# Substitutions in a minibinder against proteasome assembly chaperone 3

The target is proteasome assembly chaperone 3 from Coccomyxa.

Target sequence: MVQSFPVRTQQWEADVGGTRTDFLSTLYTDRLMVVATQLGALGTIQSAKAEAVLEGQHTFAVDTLLGRRDDSALTVCARHMAEKLLDAGCTRPLLLSVGLRDHSLEAMRSIIGEVLDHPLW

Starting binder: DEFEELRARFSDDRALLLFILLGHEAEDLGLGDGESVTVTVPVDNYDNDYTVTFTITITNNDDGTITLTLDFVDDEGEDRTITFTFNLDDNNQ

Backbone model:
């Protein structure tokens, strides 16, 4: 963990779908930024945040800011990652950048697992 | 050096590097309370073959926090703004 940086940041690599994938997470006061890329660049950028729910259950609003806007696997990934982060105690909105060659649901689940295994919150 | 490791892993992603580096360098830039600096960075988005120009503003707020503001026009022509806030000394506060 990089504690000498003024912004809490973690970087690592993992195999996702048989391909080396670089991860970067950065914890700001007002959001968590996560990058998962096999391309060395930003891919599709999504914002996911919890909505207030009167009955104690949250729904998550996902907004695609840049990239592939109609790819349901990316939307599901962002929503599920935000849900798991909240369950793990991260109350900050998620900004997620995914640059993968394959958008399978298995790859998306791997990304979520990797982020949860490297908490900054 | 942790900076060189980040630079090596993300050398082709100048916007991401600038977010991290400018946050790190904000105190060294000598920004007084309420002062800001703005940088413009073009970045290719591989998923939709679109070059986006990020306008990144770093503001030293009056309350001891730093705000990074990312402004851009997305691939549909919509104006977008994303903000990131952090505290340079919050680990002991």
């Amino acid at each position: 963990m990089v504690q000498s940086f003024p912004v809490r940041t973690q970087q690592w690599e993992a195999d996702v779908g048989g391909t080396r994938t670089d991860f970067l997470s950065t914890l700001y006061t007002d959001r968590l930024m996560v990058v998962a890329t096999q391309l060395g660049a930003l891919g599709t950028i999504q914002s996911a945040k919890a909505e207030a729910v009167l009955e104690g259950q949250h729904t998550f609003a996902v907004d695609t800011l840049l990239g592939r806007r109609d790819d349901s696997a990316l939307t599901v990934c962002a929503r599920h990652m935000a849900e798991k982060l909240l369950d793990a105690g991260c109350t900050r909105p998620l900004l997620l950048s995914v640059g993968l060659r394959d958008h399978s649901l298995e790859a998306m689940r791997s990304i979520i697992g990797e982020v949860l295994d490297h908490p900054l919150w | 050096d942790e900076f060189e490791e980040l630079r090596a892993r993300f050398s082709d992603d100048r916007a991401l590097l600038l977010f991290i580096l400018l946050g790190h360098e904000a105190e060294d830039l000598g920004l007084g309370d309420g002062e800001s600096v703005t940088v413009t960075v073009p970045v290719d988005n591989y998923d939709n073959d679109y070059t986006v120009t990020f306008t990144i503003t770093i503001t030293n707020n009056d309350d001891g926090t730093i705000t990074l503001t990312l402004d851009f026009v997305d691939d549909e022509g919509e104006d977008r703004t994303i903000t990131f806030t952090f505290n340079l000394d919050d680990n002991n506060q």

Every complex described here is a computed model, so the binding outcomes are predictions rather than measurements.

## Trial 1

The first substitutions are p.Phe72Leu/p.Arg80Glu, on neighbouring binder strands. Phe72 grazes target Leu65, while Arg80 rests against that leucine and forms a salt bridge with target Asp63.

The pair is predicted to be severely damaging, and the starting design stays. No reliable pose emerges. Glu80 may repel target Asp63, though the smaller side chain at 72 could also contribute.

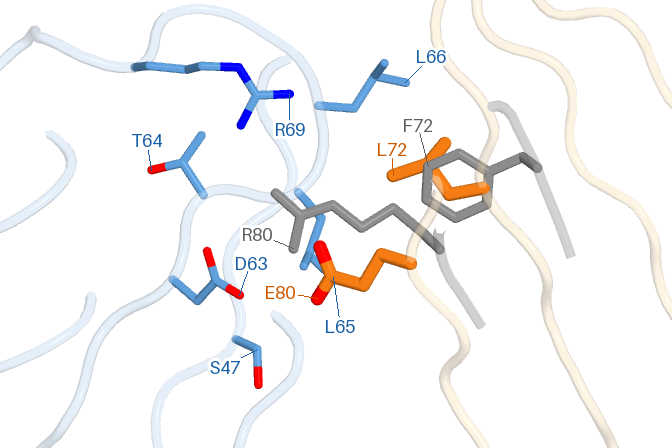
Substitutions p.Phe72Leu/p.Arg80Glu overlaid on the earlier pose near target Asp63, Leu65 and Arg69, with old side chains gray, new ones orange and target residues blue. Here and below, any dashes link polar atoms that lie close in one sampled model; the text follows the consensus of the predictions, so the two can differ.

## Trial 2

Next comes p.Glu2Met/p.Tyr46Gly. Glu2, in the binder's first helix, touches target Val2 and Phe5 and hydrogen-bonds to Ser4. Binder loop residue Tyr46 lies against target Leu39 and Ala41.

Predicted affinity is about the same, so neither is kept. Met2 has no lasting contact and Gly46 only brushes target Arg68. New contacts from binder Val43, Asp44 and Phe54 to target Leu42 may offset the losses.

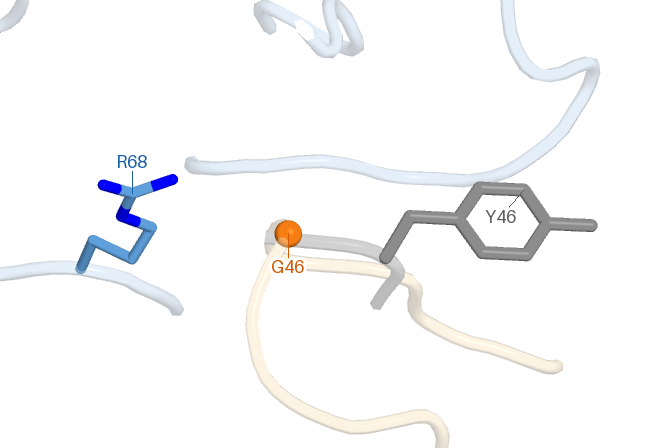
Substitution p.Tyr46Gly near target Arg68, with the old binder overlaid on the new pose.

## Trial 3

With p.Asp75Trp/p.Arg80Asn, two binder charges become neutral. Loop residue Asp75 touches target Leu66 and pairs with Arg69, while binder Arg80 pairs with target Asp63.

The modelled interaction gets much weaker, and the variant is dropped. It cannot be placed with confidence. Removing both salt bridges is a plausible cause, but their effects cannot be separated from the added tryptophan bulk.

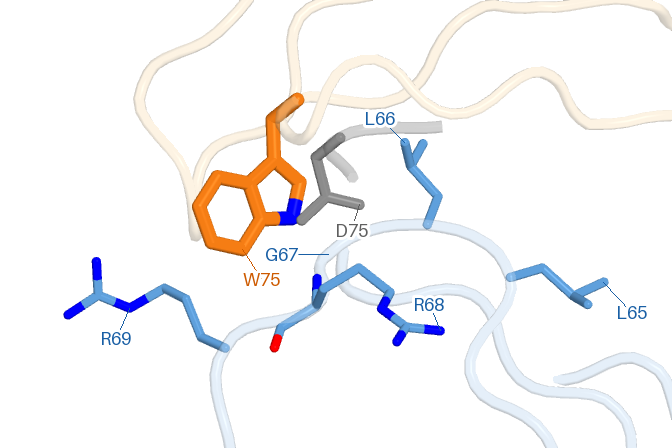
Substitution p.Asp75Trp beside target Leu66, Gly67 and Arg69.

## Trial 4

Two binder phenylalanines change in p.Phe19Tyr/p.Phe86Asp. Phe19, in the second helix, contacts target Met33, and loop residue Phe86 sits against target Pro6, Val7 and Tyr28.

This variant is predicted to bind better and becomes the best design so far. Tyr19 skims target Phe5. Asp86 still touches target Tyr28 and hydrogen-bonds to the backbone and side chain of Thr29, while binder Arg9 gains contacts with target Gln11 and Trp12. The added hydrogen bonds may explain the gain, though neither substitution is tested alone.

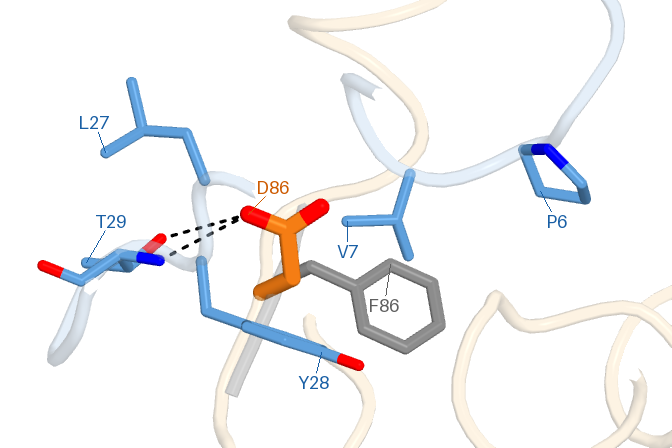
Substitution p.Phe86Asp with target Pro6, Val7, Tyr28 and Thr29.

## Trial 5

This trial makes p.Glu2Gln/p.Leu22Tyr. Binder Glu2 now touches target Ser4 and Phe5. Leu22, in the binder's second helix, nestles against target Phe5, Thr9 and Thr26 and shares a backbone hydrogen bond with Val7.

Predicted affinity is far lower, and both are discarded. Gln2 has no stable partner, Tyr22 contacts target Phe5 and Val7, and binder Arg9 loses its bonds to target Gln11 and Glu13. A rigid ring may fit poorly in the leucine's place.

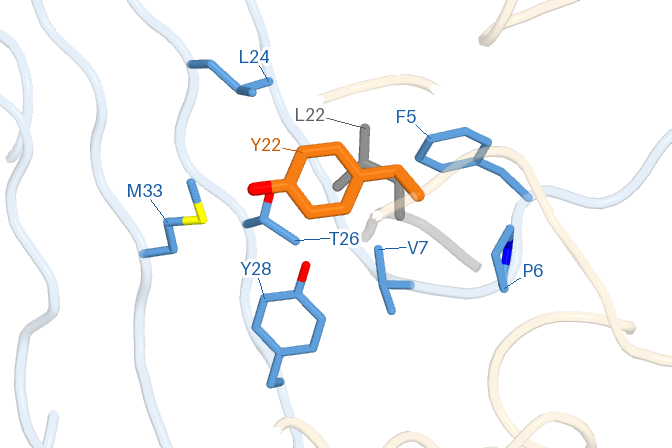
Substitution p.Leu22Tyr among target Phe5, Val7 and Thr26.

## Trial 6

In p.Leu22Tyr/p.Asn87Asp, the same leucine changes along with binder loop residue Asn87, which only just reaches target Thr29.

The variant is predicted to bind much worse and is set aside. Tyr22 hydrogen-bonds to target Thr9 and touches Thr26, and the binder's Asp87 backbone bonds to target Thr29. However, binder Glu2 and Arg9 lose contacts. Shared with trial 5, the tyrosine is the likelier cause.

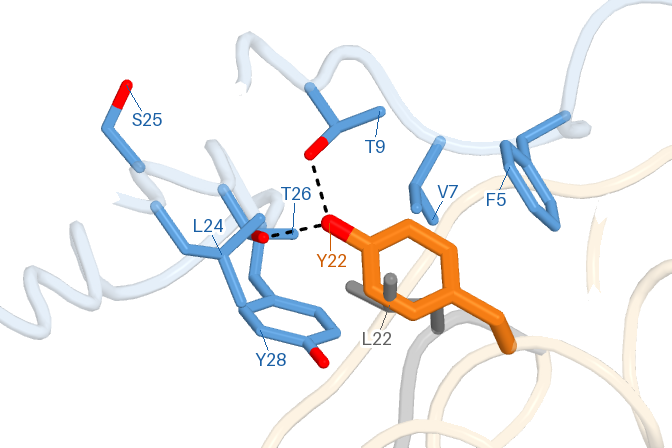
Substitution p.Leu22Tyr near target Thr9, Leu24 and Thr26.

## Trial 7

Three binder positions change in p.Glu2Gln/p.Arg14Gln/p.Asp75Glu. Glu2 touches target Ser4 and Phe5. Arg14, in the second helix, bonds to the target's Gly40 backbone and leans on Ala41 and Leu42. Binder Asp75 contacts target Leu66, Gly67 and Arg69.

The combination is predicted to be advantageous, and all three carry forward. Gln2 hydrogen-bonds to the target backbone at Gln3 and Ser4, binder Gln14 does so at Leu42, and binder Glu75 keeps the salt bridge to target Arg69. Neutral amides can both donate and accept hydrogen bonds, which may suit these exposed loops, but no single substitution can be credited.

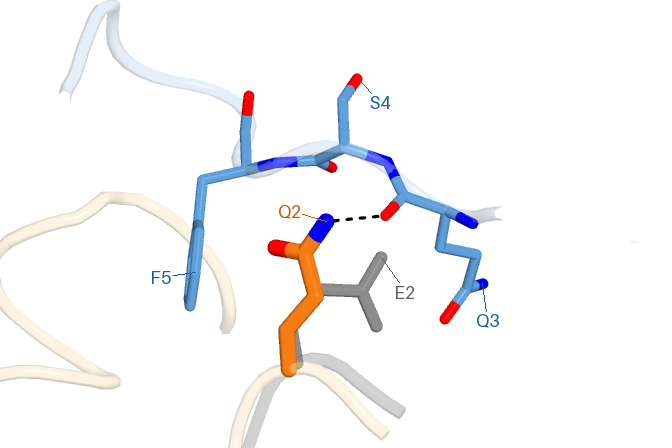
Substitution p.Glu2Gln beside target Gln3, Ser4 and Phe5.

## Trial 8

The next set is p.Arg9His/p.Gln14Met/p.Asp47Arg. Arg9, in the binder's first helix, hydrogen-bonds to target Gln11 and Trp12 and forms salt bridges with Glu13 and Asp22. Binder Gln14 bonds to target Leu42, and binder loop residue Asp47 to target Thr44.

The set is predicted to be tolerated, without gain, and is not kept. His9 hydrogen-bonds to target Asp22, Met14 touches target Leu42, and Arg47 approaches the like-charged target Arg68. Extra hydrophobic contact with target Leu24 and Leu42 may compensate for the lost polar bonds.

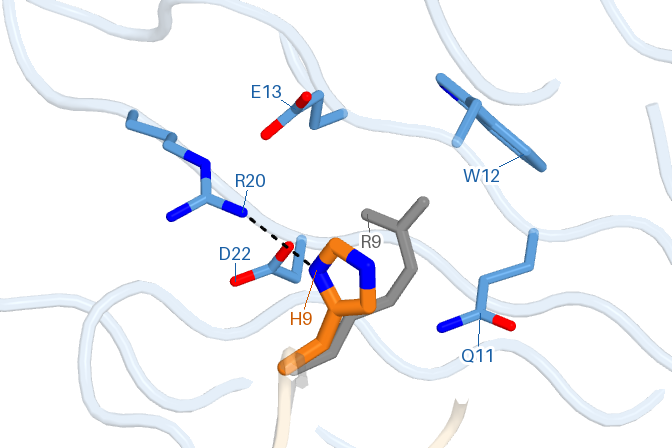
Substitution p.Arg9His with target Gln11, Glu13 and Asp22.

## Trial 9

Here the substitutions are p.Phe10Glu/p.Thr83His. Binder loop residue Phe10 covers target Leu24, Val35 and Thr37, while binder strand residue Thr83 bonds through its backbone to target Arg31.

A far weaker modelled interaction rules the pair out. The pose shifts and Glu10 finds no steady partner, whereas His83 retains the backbone bond. Putting a charge on a largely nonpolar patch is the probable cost.

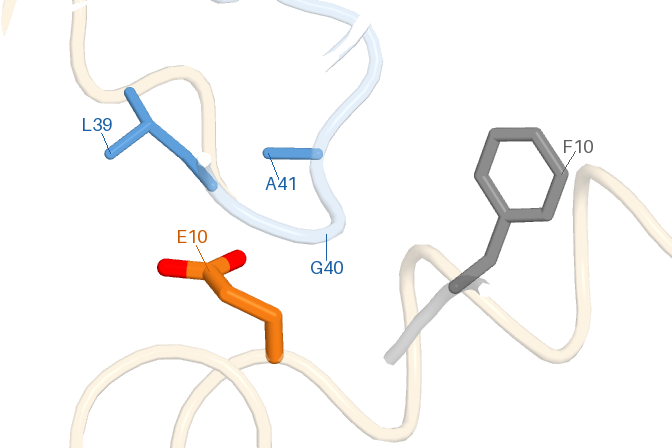
Substitution p.Phe10Glu near target Leu39, Gly40 and Ala41, with the old binder overlaid on the new pose.

## Trial 10

Two binder leucines change in p.Leu22Arg/p.Leu68Ile. Leu22 lies against target Phe5, Thr9 and Thr26, and Leu68, in the binder's third strand, grazes target Tyr28.

Predicted affinity hardly moves, and the best design so far stands. Arg22 touches target Thr9 and hydrogen-bonds to Gln11, while binder Ile68 makes no lasting contact. Arginine's flexibility may let it fit where tyrosine struggles.

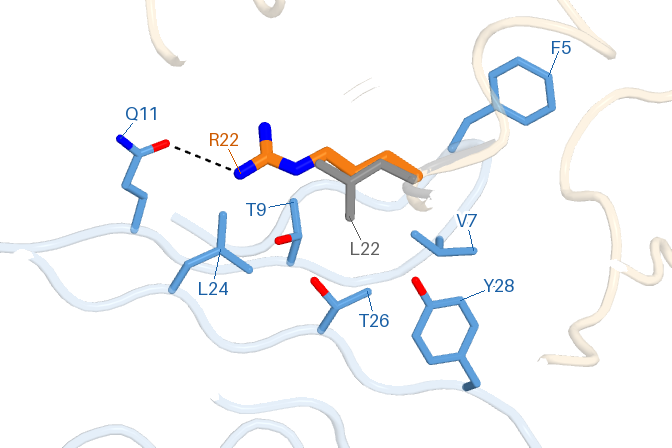
Substitution p.Leu22Arg among target Thr9, Gln11 and Thr26.

## Trial 11

This trial combines p.Leu6Thr/p.Leu21Ile/p.Thr85Ala. Binder Leu6 touches target Phe5. The other two bond through their backbones, Leu21 to target Tyr28 and Thr85 to target Thr29 and Asp30.

The variant is predicted to bind about equally well and is not adopted. Thr6 hydrogen-bonds to target Gln11, and Ile21 adds contact with target Met33. The backbone bonds at binder positions 21 and 85 survive, probably because they depend little on the side chain.

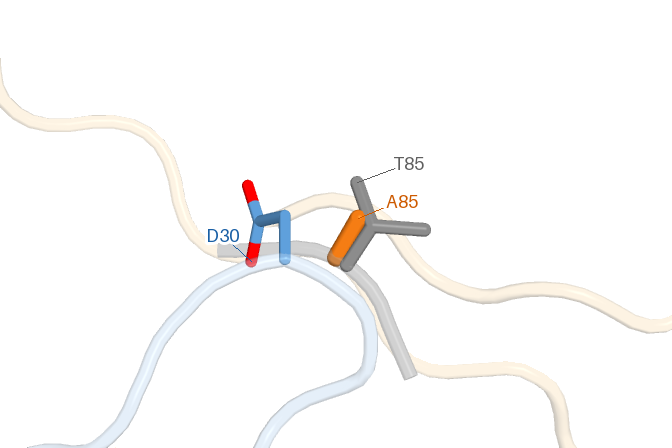
Substitution p.Thr85Ala beside target Asp30.

## Trial 12

Two binder loops change with p.Asn48Ser/p.Asp86Pro. Asn48 touches target Gly67, and Asp86 at this stage rests against target Tyr28.

The modelled interaction gets stronger, making this the best design so far. Ser48 keeps its predecessor's contact. Pro86 meets target Phe5 and Pro6 and makes a backbone bond to Thr29, while binder Ile66 and Leu68 also reach target Phe5. Proline may help by stiffening the loop, although serine's share is unknown.

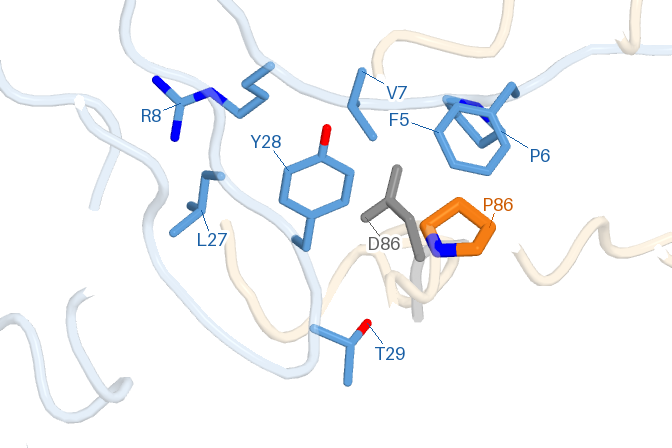
Substitution p.Asp86Pro with target Phe5, Pro6, Tyr28 and Thr29.

## Trial 13

The pair p.Asp13Met/p.Val43Ala alters the binder's second helix and first strand. Neither original residue now has a steady target contact.

Predicted affinity is much lower, so the pair is dropped. Met13 remains unengaged and Ala43 touches target Leu42, but the pose shifts and binder Ser11 loses its backbone bond to target Gly40. Direct contacts explain little here; the original residues may support the binder's own shape.

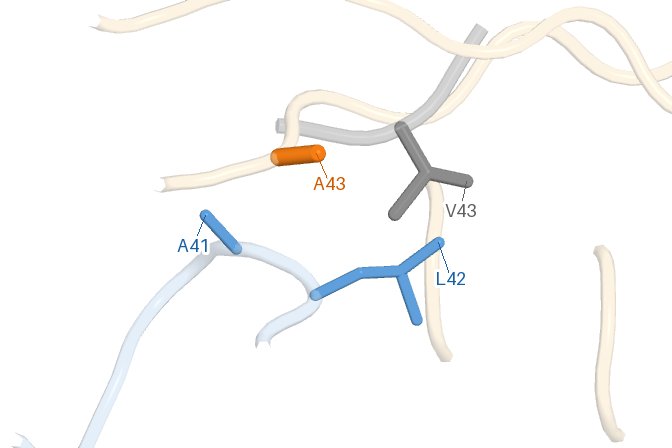
Substitution p.Val43Ala near target Ala41 and Leu42, with the old binder overlaid on the new pose.

## Trial 14

In p.Asp12Asn/p.Leu22Tyr/p.His24Ala, three helical binder residues change. Only Leu22 has a steady partner, target Thr26.

The set is predicted to be highly damaging and is rejected. Tyr22 contacts target Thr9, Leu24 and Gln11, binder Ala24 brushes target Phe5, and binder Asn12 stays unengaged. Binder Asn45 loses its hold on target Gly43 and Leu66. Tyr22 is again the suspect, though it is never tested alone.

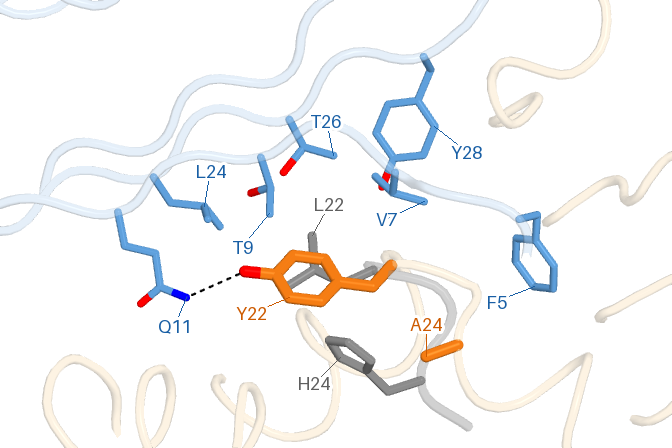
Substitutions p.Leu22Tyr/p.His24Ala near target Phe5, Thr9, Gln11 and Leu24.

## Trial 15

Next is p.Leu6Gln/p.Phe72Leu. Binder Leu6 lightly touches target Gln11 and Leu24, and binder Phe72 now sits against target Leu66.

This variant is predicted to bind worse and is not retained. Leu72 still contacts target Leu66. Gln6 hydrogen-bonds to target Gln11 as binder Arg9 loses that partner, suggesting competition, although losing the ring at 72 may matter too.

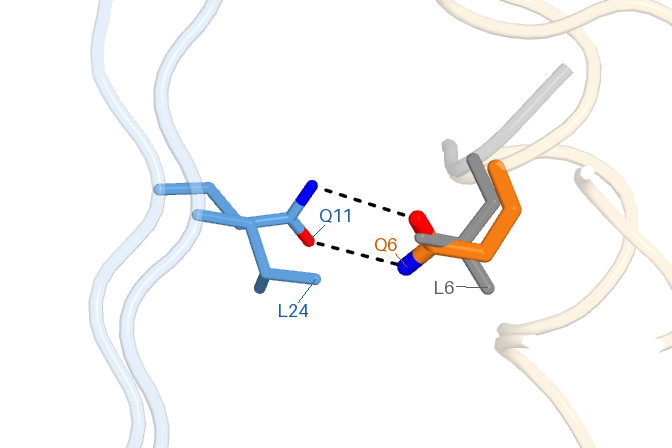
Substitution p.Leu6Gln beside target Gln11 and Leu24.

## Trial 16

The substitutions are p.Arg9Glu/p.Glu76Asp/p.Pro86Leu. Binder Arg9 pairs with target Glu13 and Asp22, binder Glu76 pairs with target Arg69, and binder Pro86 touches target Phe5 and Pro6.

The modelled interaction gets far weaker, and none is kept. In a shifted pose, Asp76 retains its salt bridge and Leu86 contacts target Val7 and Tyr28. Glu9 pairs with target Arg20 but sits close to the acidic Glu13 and Asp22, so repulsion is a likely contributor.

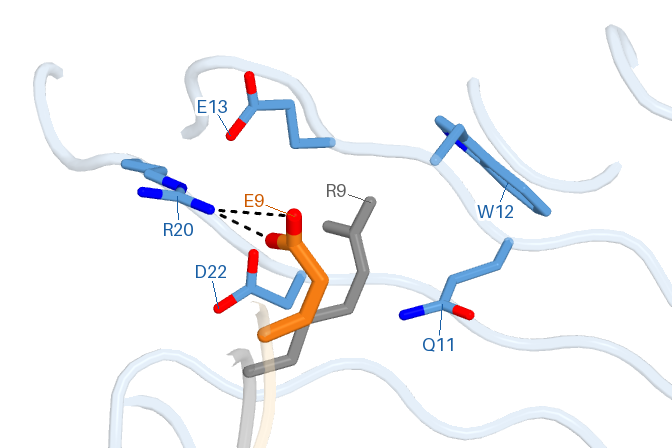
Substitution p.Arg9Glu among target Glu13, Arg20 and Asp22.

## Trial 17

With p.Glu5Gln/p.Pro86Tyr, the binder changes at Glu5, which skims target Gln11, and at the proline lying against target Phe5 and Pro6.

Predicted affinity is essentially unchanged, and the best design so far stays. Gln5 makes only glancing contacts, while Tyr86 lies against target Val7 and Tyr28. Binder Gln2 and Leu22 replace Ile66 and Leu68 against target Phe5, suggesting that this region accepts more than one arrangement.

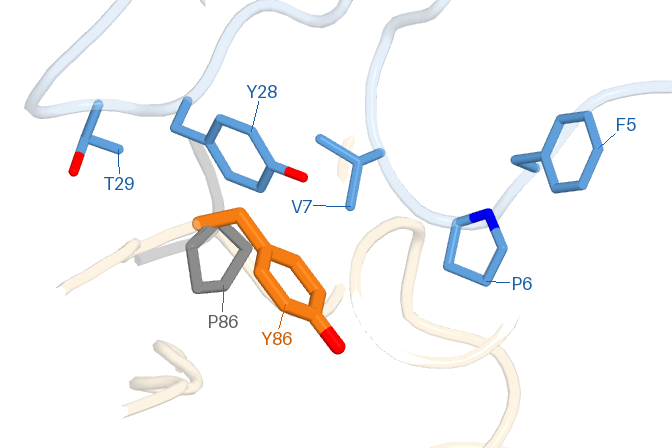
Substitution p.Pro86Tyr with target Phe5, Pro6, Val7 and Tyr28.

## The final design and what the target wants

The overall best is the trial 12 design, predicted to bind far better than the start. Relative to that start, it carries p.Glu2Gln/p.Arg14Gln/p.Phe19Tyr/p.Asn48Ser/p.Asp75Glu/p.Phe86Pro.

Final binder: DQFEELRARFSDDQALLLYILLGHEAEDLGLGDGESVTVTVPVDNYDSDYTVTFTITITNNDDGTITLTLDFVDEEGEDRTITFTPNLDDNNQ

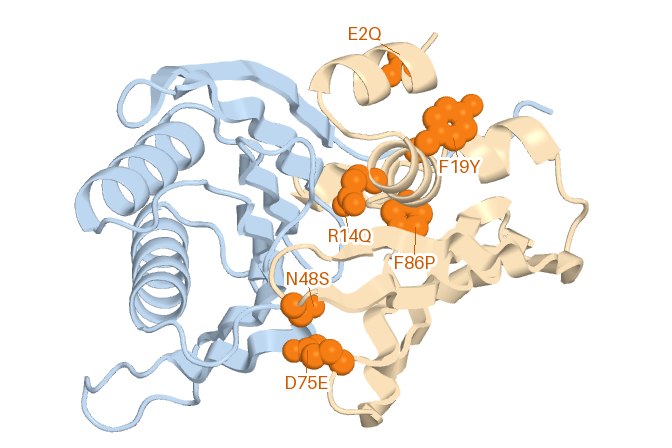
The final complex, with the target pale blue, the binder pale orange and side chains that differ from the start as orange spheres.

Because substitutions always come in groups, preferences at single positions are inferences. The predictions favor matched charges: binder Arg80 opposite target Asp63, acidic binder residues at 74 to 76 around target Arg69, and arginine, or possibly histidine, at binder position 9 facing target Asp22.

They also favor hydrophobic cover. Binder Phe10 lies over target Leu24 and Val35; binder Tyr50, Val52 and Phe72 surround target Leu66; and binder Ile82 and Phe84 meet target Leu95. Polar binder residues Gln14, Asn45 and Asp47 bond to the target backbone from Leu42 to Thr44, while binder positions 21, 83 and 85 work mainly through their own backbones. Proline or tyrosine suits binder position 86, and leucine or arginine suits 22.

The predictions argue against glutamate at binder positions 9 or 10, tyrosine at 22 and replacing Arg80. They also counsel care with binder Asp13 and Val43, where a joint change is predicted to be very damaging even though neither steadily touches the target.